Target: zinc-binding protein from Candidatus Bathyarchaeota archaeon (the sequence may be one domain of it).

Target sequence: MNNAMSKDGKLFVIPCSGIGKALGTVGRTAMYEVVEKLRPNETTTVCLPLLTIGDETVLKLVRNNPCISIDGCPFQCANKNIEASKGRLAASFMVTDVLRENRDLKPEGVAELGPKGLKLSSILAQKITEKVDEINSR

Starting binder, a 65-residue minibinder: QSFEDKIEKVAEAAKEMIKLYYGDISDSDLSVTYKPDETGRRVELLIRHGSNVFIFDIRKDMLNQ

This is the structural model for those sequences.
Amino acid sequence: MNNAMSKDGKLFVIPCSGIGKALGTVGRTAMYEVVEKLRPNETTTVCLPLLTIGDETVLKLVRNNPCISIDGCPFQCANKNIEASKGRLAASFMVTDVLRENRDLKPEGVAELGPKGLKLSSILAQKITEKVDEINSR
Amino acid sequence: QSFEDKIEKVAEAAKEMIKLYYGDISDSDLSVTYKPDETGRRVELLIRHGSNVFIFDIRKDMLNQ
Repeated sequence: MNNAMSKDGKLFVIPCSGIGKALGTVGRTAMYEVVEKLRPNETTTVCLPLLTIGDETVLKLVRNNPCISIDGCPFQCANKNIEASKGRLAASFMVTDVLRENRDLKPEGVAELGPKGLKLSSILAQKITEKVDEINSR
Repeated sequence: QSFEDKIEKVAEAAKEMIKLYYGDISDSDLSVTYKPDETGRRVELLIRHGSNVFIFDIRKDMLNQ
């Protein structure tokens, strides 16, 4: 009797792939901070490529649970995949919005963010956590 | 289904996602490597196309669903 992953109303924080851009890595790092450290009992994630190919387990998860997208580039792969799958998109984050508010924190590398990129990711994770708390307070 | 089979499924899905969103890319032009993270709870899937690197993180608990 396996439950369908997150039957308890967890929020699914779904980052873009990190697509060769440092801001994608910022988004992915922020997702891990939220789902593993800040709100591990209220959030989880899915593998975005499986959503892209229409994996039934992942489709059910994004349709039955509220989702938060994080995108690091203009293609907005995470947002688009959730929308195309008719998922429940509860909030969307663009990493560039956080960078614009924190202009001195430009990441120093793509796969390895450096101190500035890690700080930017921490700020993003805090913003996501505040959204999680807002959604769950209802 | 073995852990390796599950990782291969994700790798194939990631290649399809790359082709869908990033243009005319042949499978023969993609190179795939796997790298466990420092905690052992995740595997990083790196897919390279020229100078571009696409990084996908796979939580092991998601593969045991």

Every structure and every effect on binding described here was computed; none was measured in a lab.

Trial 1: aspartate 57 to glutamine

The first mutation changed aspartate 57, on the binder's third strand, to glutamine. It came out level with the starting design in the prediction, so the starting design stayed the reference. That design had no reliable modelled pose, so the old contacts of Asp57 are unknown. In the variant, Gln57 lay against the target's Arg28, and its backbone hydrogen-bonded to the target's Tyr32. Those contacts look reasonable for a polar side chain, yet they brought no predicted gain, and the models don't show why.

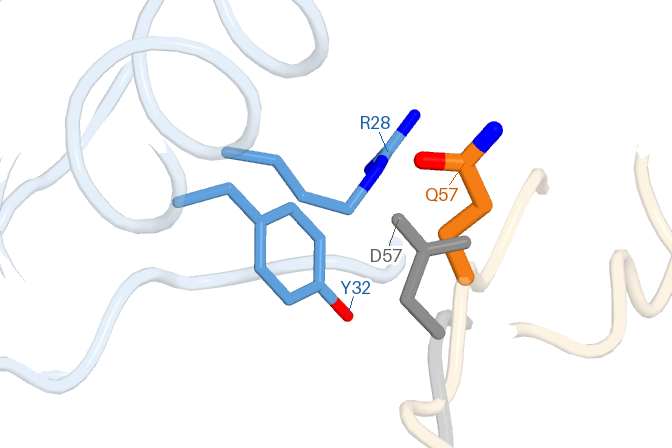
Close-up of aspartate 57 to glutamine, with the old side chain in gray, the new one in orange and the target's Arg28 and Tyr32 in blue. These views use one predicted model apiece and draw its polar contacts as dashes; the text counts only contacts that most of the models share.

Trial 2: lysine 9 to arginine, tyrosine 21 to lysine, methionine 62 to valine

Three mutations went in together: lysine 9 to arginine and tyrosine 21 to lysine on the first helix, and methionine 62 to valine on the second. The set was neither ahead nor behind in the prediction, and the reference did not change. Neither the reference nor the variant had a pose firm enough to read contacts from. Swapping an aromatic for a charged side chain at 21 is a big change in chemistry, but nothing here shows what each mutation did, and opposing effects could have cancelled.

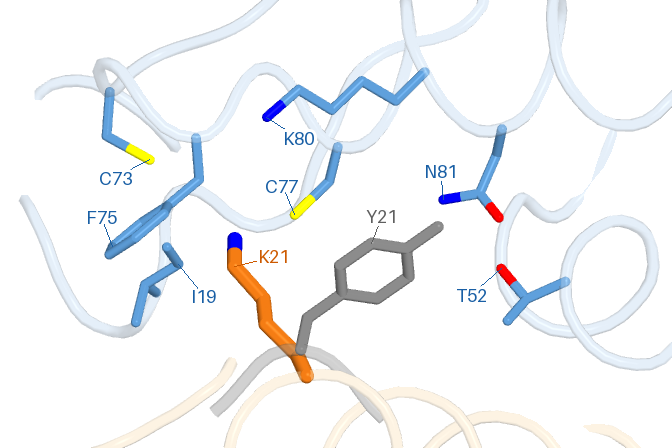
Close-up of tyrosine 21 to lysine, with the target's Ile19, Thr52, Cys73, Phe75, Cys77, Lys80 and Asn81.

Trial 3: aspartate 57 to glycine

Position 57 came up again, this time with aspartate 57 to glycine. The variant came out ahead in the prediction and became the reference, so Gly57 was carried forward. Glycine has no side chain, and in the model it made only slight contact with the target's Arg28 and Tyr32. Losing the negative charge can't be the whole story, since glutamine lost it too without gaining. One inference that fits both trials is that small size matters at this spot, though the contacts alone don't prove it.

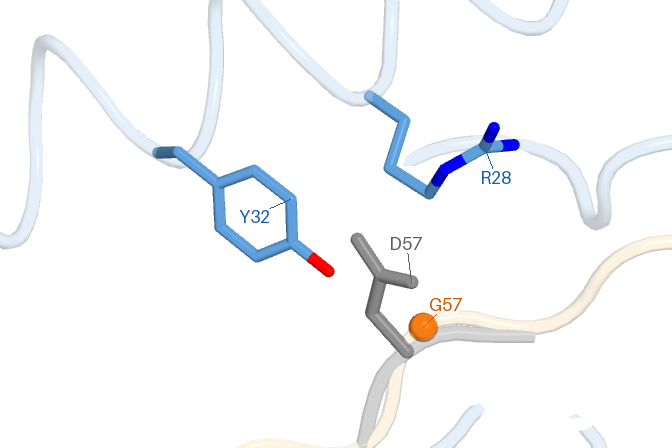
Close-up of aspartate 57 to glycine, with the target's Arg28 and Tyr32.

Trial 4: glutamate 44 to aspartate

On the second strand, glutamate 44 was shortened to aspartate. The prediction put it about even with the reference, which stayed in place. Glu44 had made no lasting contact with the target, and Asp44 managed only a light touch on the target's Tyr32. Elsewhere, the binder's Tyr21 lost its contact with the target's Cys77. Both side chains carry a negative charge and differ by little in length, which probably explains why so little changed.

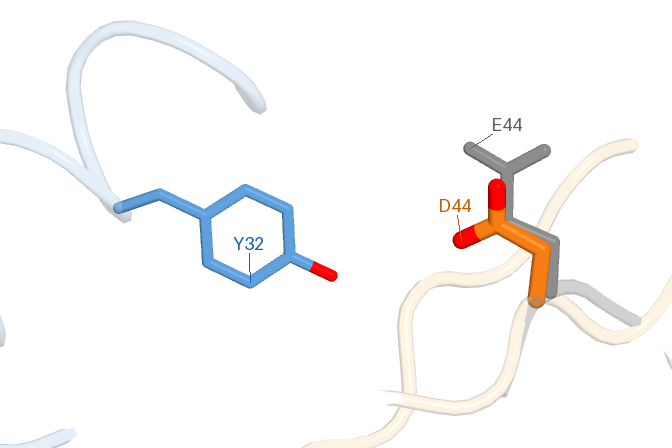
Close-up of glutamate 44 to aspartate, with the target's Tyr32.

Trial 5: methionine 17 to phenylalanine, tyrosine 22 to valine, phenylalanine 56 to lysine

This trial combined methionine 17 to phenylalanine and tyrosine 22 to valine, both on the first helix, with phenylalanine 56 to lysine on the third strand. Together they came out behind in the prediction, and none was kept. In the reference, Met17 sat against the target's Leu48, Pro49 and Thr52, Tyr22 against Ile19 and Phe75, and Phe56 against Ser17 and Pro49. The variant had no dependable pose to compare. Putting a charged lysine where an aromatic ring had met Pro49 is a plausible part of the loss, but the three effects can't be separated.

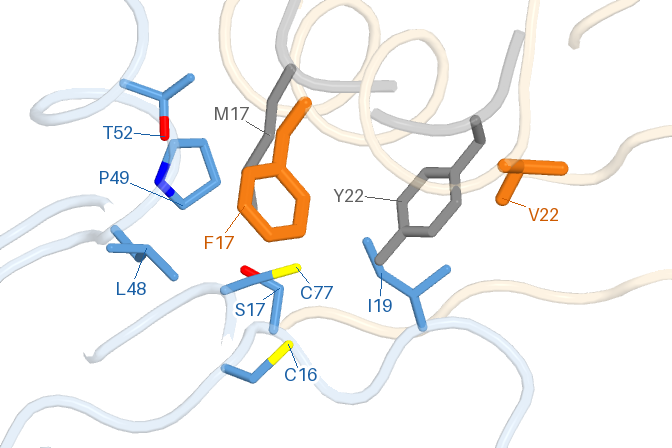
Close-up of methionine 17 to phenylalanine and tyrosine 22 to valine, with the target's Cys16, Ser17, Ile19, Leu48, Pro49, Thr52 and Cys77.

Trial 6: arginine 42 to glutamine

A single mutation on the second strand took arginine 42 to glutamine. This one fell far behind the reference in the prediction and was dropped. Arg42 had lain against the target's Tyr32 and formed a salt bridge with the target's Glu36. Glutamine is polar but uncharged, so it cannot form that salt bridge, and the variant no longer gave a trustworthy pose. The likely reason is the loss of a positive charge facing an acidic residue.

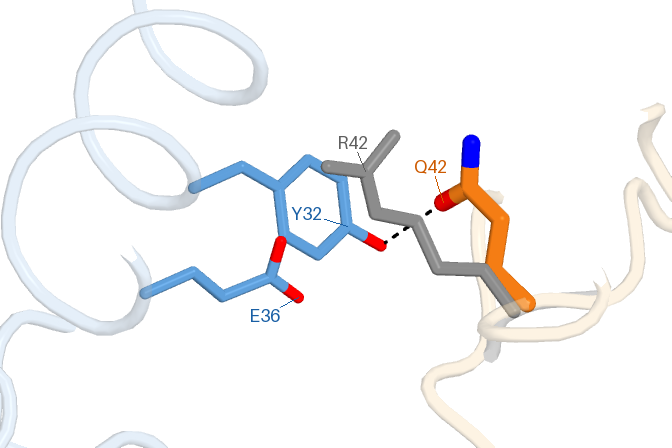
Close-up of arginine 42 to glutamine, with the target's Tyr32 and Glu36.

Trial 7: tyrosine 22 to histidine, isoleucine 55 to leucine, isoleucine 58 to aspartate

Here tyrosine 22 on the first helix became histidine, while on the third strand isoleucine 55 became leucine and isoleucine 58 became aspartate. The trio came out behind the reference in the prediction, and the reference held. Before the change, Tyr22 contacted the target's Ile19 and Phe75, Ile55 packed against Arg28, and Ile58 lightly met Tyr32 and Cys47. No clear pose survived. An aspartate in place of a greasy isoleucine is the most drastic swap of the three, but the trial doesn't isolate it.

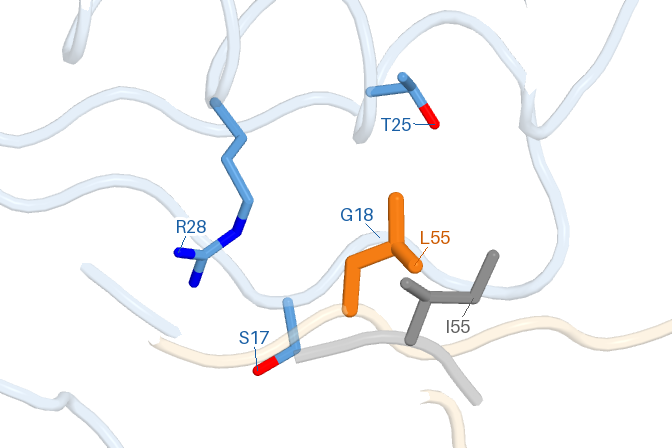
Close-up of isoleucine 55 to leucine, with the target's Ser17, Gly18, Thr25 and Arg28.

Trial 8: tyrosine 22 to phenylalanine

Tyrosine 22 was then changed on its own, to phenylalanine. The variant came out ahead in the prediction, and Phe22 joined Gly57 in the new reference. The two side chains differ only by tyrosine's hydroxyl group. Phe22 kept its packing on the target's Phe75 but no longer showed the contact with Ile19, while the binder's Lys35 gained a salt bridge with the target's Glu112. A more apolar ring may suit the greasy surroundings better, though the gain at Lys35 might also have contributed.

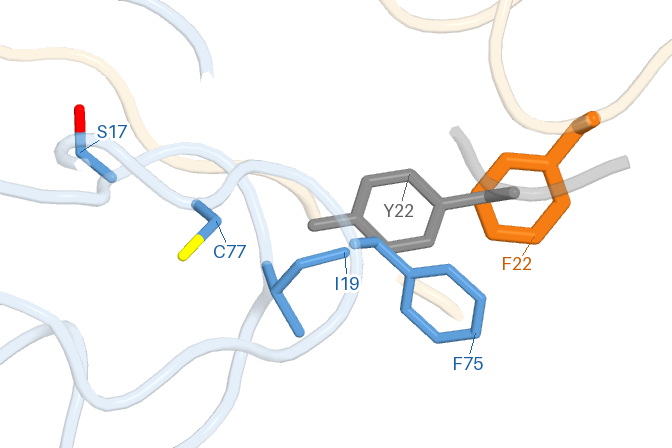
Close-up of tyrosine 22 to phenylalanine, with the target's Ser17, Ile19, Phe75 and Cys77.

Trial 9: methionine 17 to aspartate, phenylalanine 22 to tyrosine, phenylalanine 54 to tyrosine

Two helix mutations, methionine 17 to aspartate and phenylalanine 22 to tyrosine, were joined by phenylalanine 54 to tyrosine on the third strand. The combination landed far behind in the prediction, and the reference was unchanged. Met17 had covered the target's Leu48, Pro49 and Thr52, Phe22 had met Phe75, and Phe54 had met Ile19. With no settled pose, the new contacts are unknown. All three mutations added polarity to apolar positions, and the charge at 17 is the strongest suspect, but only a suspect.

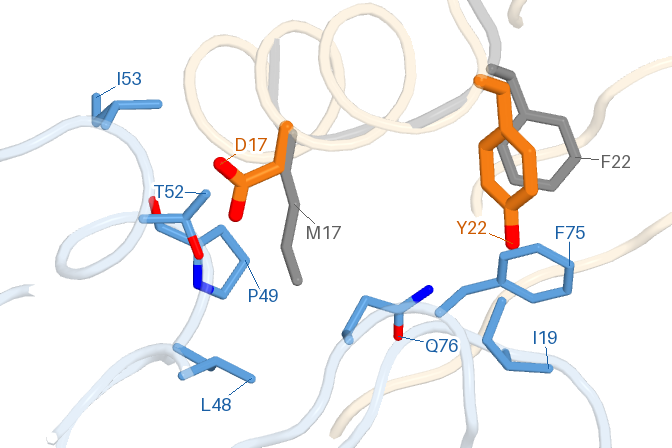
Close-up of methionine 17 to aspartate and phenylalanine 22 to tyrosine, with the variant laid onto the earlier design's pose and the target's Ile19, Leu48, Pro49, Thr52, Ile53, Phe75 and Gln76 shown.

Trial 10: glutamate 44 to tryptophan

Glutamate 44 on the second strand was replaced by tryptophan. In the prediction it came out far behind, so glutamate stayed. In this reference, Glu44 formed a salt bridge with the target's Arg28. Tryptophan is large, aromatic and uncharged, so it could not replace that pairing, and the variant lost its clear pose. Loss of the negative charge opposite Arg28 is the simplest explanation, and it agrees with aspartate having been tolerated earlier.

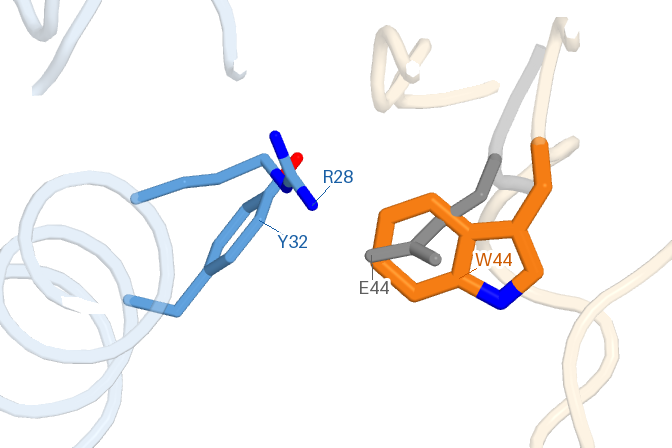
Close-up of glutamate 44 to tryptophan, with the target's Arg28 and Tyr32.

Trial 11: arginine 42 to glycine

Arginine 42 was tested again, now as glycine. The variant came out behind in the prediction, and Arg42 stayed. Gly42 had no lasting contact with the target, so the packing on Tyr32 and the salt bridge with Glu36 were gone. Other contacts shifted: the binder's Glu16, Met17 and Tyr21 picked up the target's Ile53, Cys77 and Asn81 respectively, while Lys35 lost Glu112, Phe54 lost Ile19 and Arg59 lost Val35. As with glutamine, the missing partner for Glu36 probably counted most. Why glycine fell less far than glutamine isn't clear from the contacts.

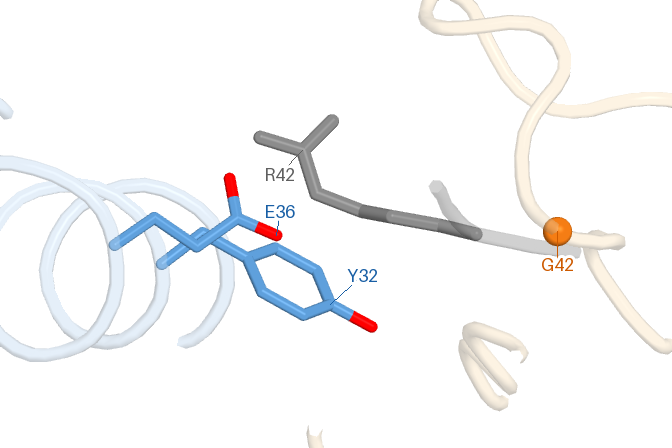
Close-up of arginine 42 to glycine, with the target's Tyr32 and Glu36.

Trial 12: arginine 59 to threonine

On the third strand, arginine 59 became threonine. It came out ahead in the prediction, and Thr59 was added to the reference alongside Gly57 and Phe22. Arg59 had packed on the target's Tyr32 and Val35 and formed a salt bridge with Glu36, whereas Thr59 kept only Tyr32. In the new model, the binder's Arg42 packed on Glu36, Glu44 hydrogen-bonded to Tyr32, and Asp61 hydrogen-bonded to Thr44. Val10 lost Leu50, and Ile55 lost a backbone hydrogen bond with Gly18. Perhaps a second arginine near Glu36 was unnecessary and the smaller side chain fitted better.

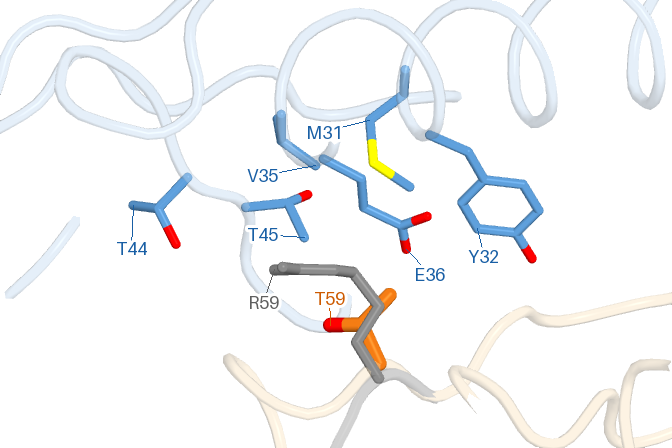
Close-up of arginine 59 to threonine, with the target's Met31, Tyr32, Val35, Glu36, Thr44 and Thr45.

Trial 13: alanine 14 to methionine

Alanine 14, on the first helix, was enlarged to methionine. The result was far behind the reference in the prediction, and alanine was retained. Both side chains packed on the target's Pro49, so the listed contact doesn't account for the drop. Methionine is much bulkier than alanine, and crowding against the target is a reasonable guess, but no more than that.

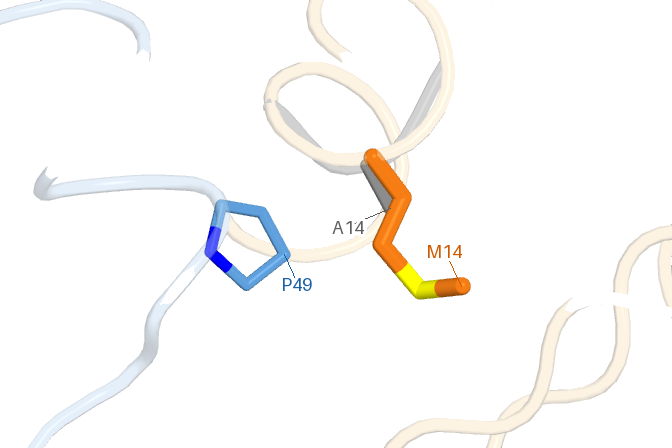
Close-up of alanine 14 to methionine, with the target's Pro49.

Trial 14: phenylalanine 22 to isoleucine

Phenylalanine 22 gave way to isoleucine. The prediction separated the two hardly at all, and the reference kept its phenylalanine. Phe22 had packed on the target's Ile19, a contact that Ile22 did not hold. The neighboring Tyr21 moved onto Ile19 instead, giving up its packing on Cys77 and its hydrogen bond to Asn81. Both residues at 22 are apolar, and Tyr21 may have made up for the lost contact.

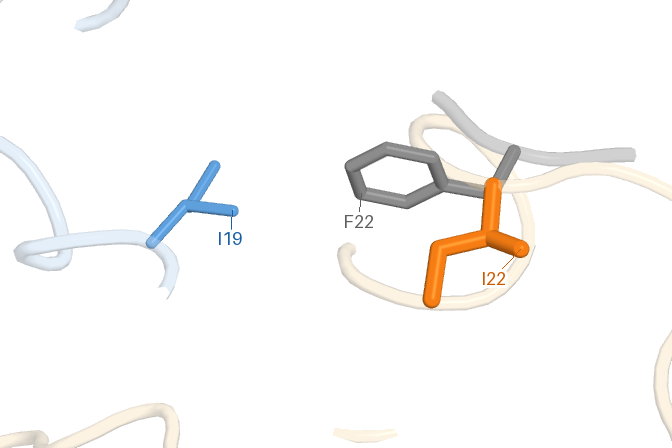
Close-up of phenylalanine 22 to isoleucine, with the target's Ile19.

Trial 15: glutamate 12 to asparagine, arginine 42 to histidine, glutamate 44 to aspartate

Three mutations were combined: glutamate 12 to asparagine on the first helix, and arginine 42 to histidine and glutamate 44 to aspartate on the second strand. The set came out ahead in the prediction, and all three entered the reference. Position 12 made no lasting contact before or after. His42 still packed on the target's Tyr32 and Glu36, with a hydrogen bond to Glu36 replacing the salt bridge. Asp44 kept both the salt bridge with Arg28 and the hydrogen bond to Tyr32. Arg41 gained packing on Glu36 and Thr59 on Thr45, while Tyr21 lost its hydrogen bond to Asn81 and Met62 its packing on Thr45. The key polar pairings survived, but the gain can't be assigned to any one mutation.

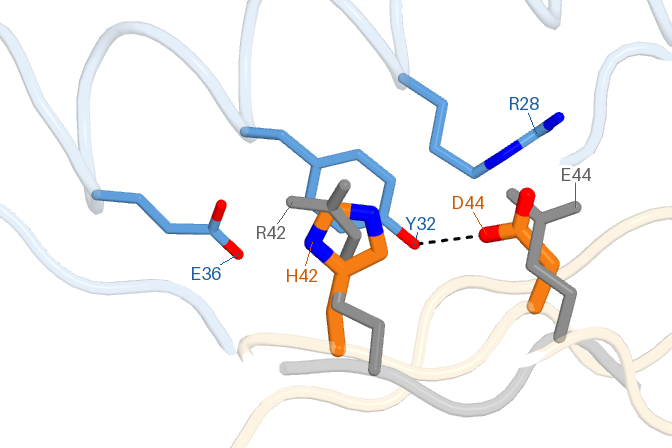
Close-up of arginine 42 to histidine and glutamate 44 to aspartate, with the target's Arg28, Tyr32 and Glu36.

Trial 16: lysine 35 to tyrosine

Lysine 35, on the first strand, was changed to tyrosine. It came out on a par with the reference in the prediction and was not carried forward. Lys35 had formed a salt bridge with the target's Glu112, and Tyr35, which lacks the positive charge, made no lasting contact. That suggests this salt bridge added little to the predicted binding.

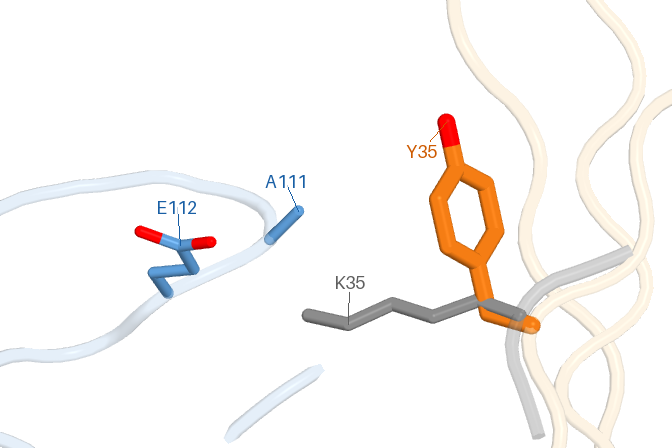
Close-up of lysine 35 to tyrosine, with the target's Ala111 and Glu112.

The best design overall

The design from trial 15 remained the best, and it came out far ahead of the starting design in the prediction, with a confident modelled interface. It carries asparagine 12, phenylalanine 22, histidine 42, aspartate 44, glycine 57 and threonine 59.

Final binder sequence: QSFEDKIEKVANAAKEMIKLYFGDISDSDLSVTYKPDETGRHVDLLIRHGSNVFIFGITKDMLNQ

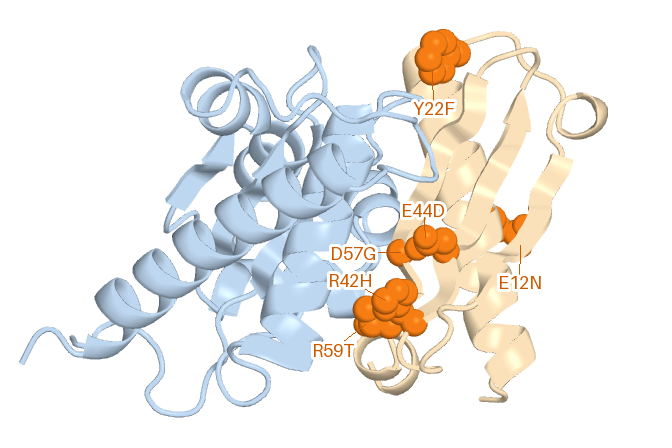
The whole final complex, with the target in pale blue, the binder in pale orange and the side chains that differ from the start as orange spheres.

What this target wants from a binder

The predictions favor a greasy helix face beside a strand edge with well-placed charges. On the first helix, Ala13, Ala14 and Met17 cover the target's Leu48, Pro49, Leu50, Thr52 and Ile53. Position 14 should stay small, since methionine fell far behind. Methionine is the safe choice at 17, although its replacements were only tested in combinations. Position 22 favors an apolar side chain: phenylalanine beat tyrosine, and isoleucine came out level with phenylalanine, so a ring isn't clearly required.

On the second strand, position 42 needs a partner for the target's Glu36. Arginine served, histidine worked within a winning set, and glutamine and glycine both lost. Position 44 favors a negative charge facing Arg28, from either aspartate or glutamate, and tryptophan should be avoided.

On the third strand, Phe54, Ile55 and Phe56 meet Ile19, Arg28, Ala111, Ser17 and Pro49. Keeping them apolar is the cautious choice, since the sets that altered them all fell behind, though none was tested alone. Glycine is favored at 57 and threonine over arginine at 59, which suggests that filling every gap with a large side chain is a poor strategy here. The salt bridge from Lys35 to Glu112 appears optional, so position 35 leaves room for change.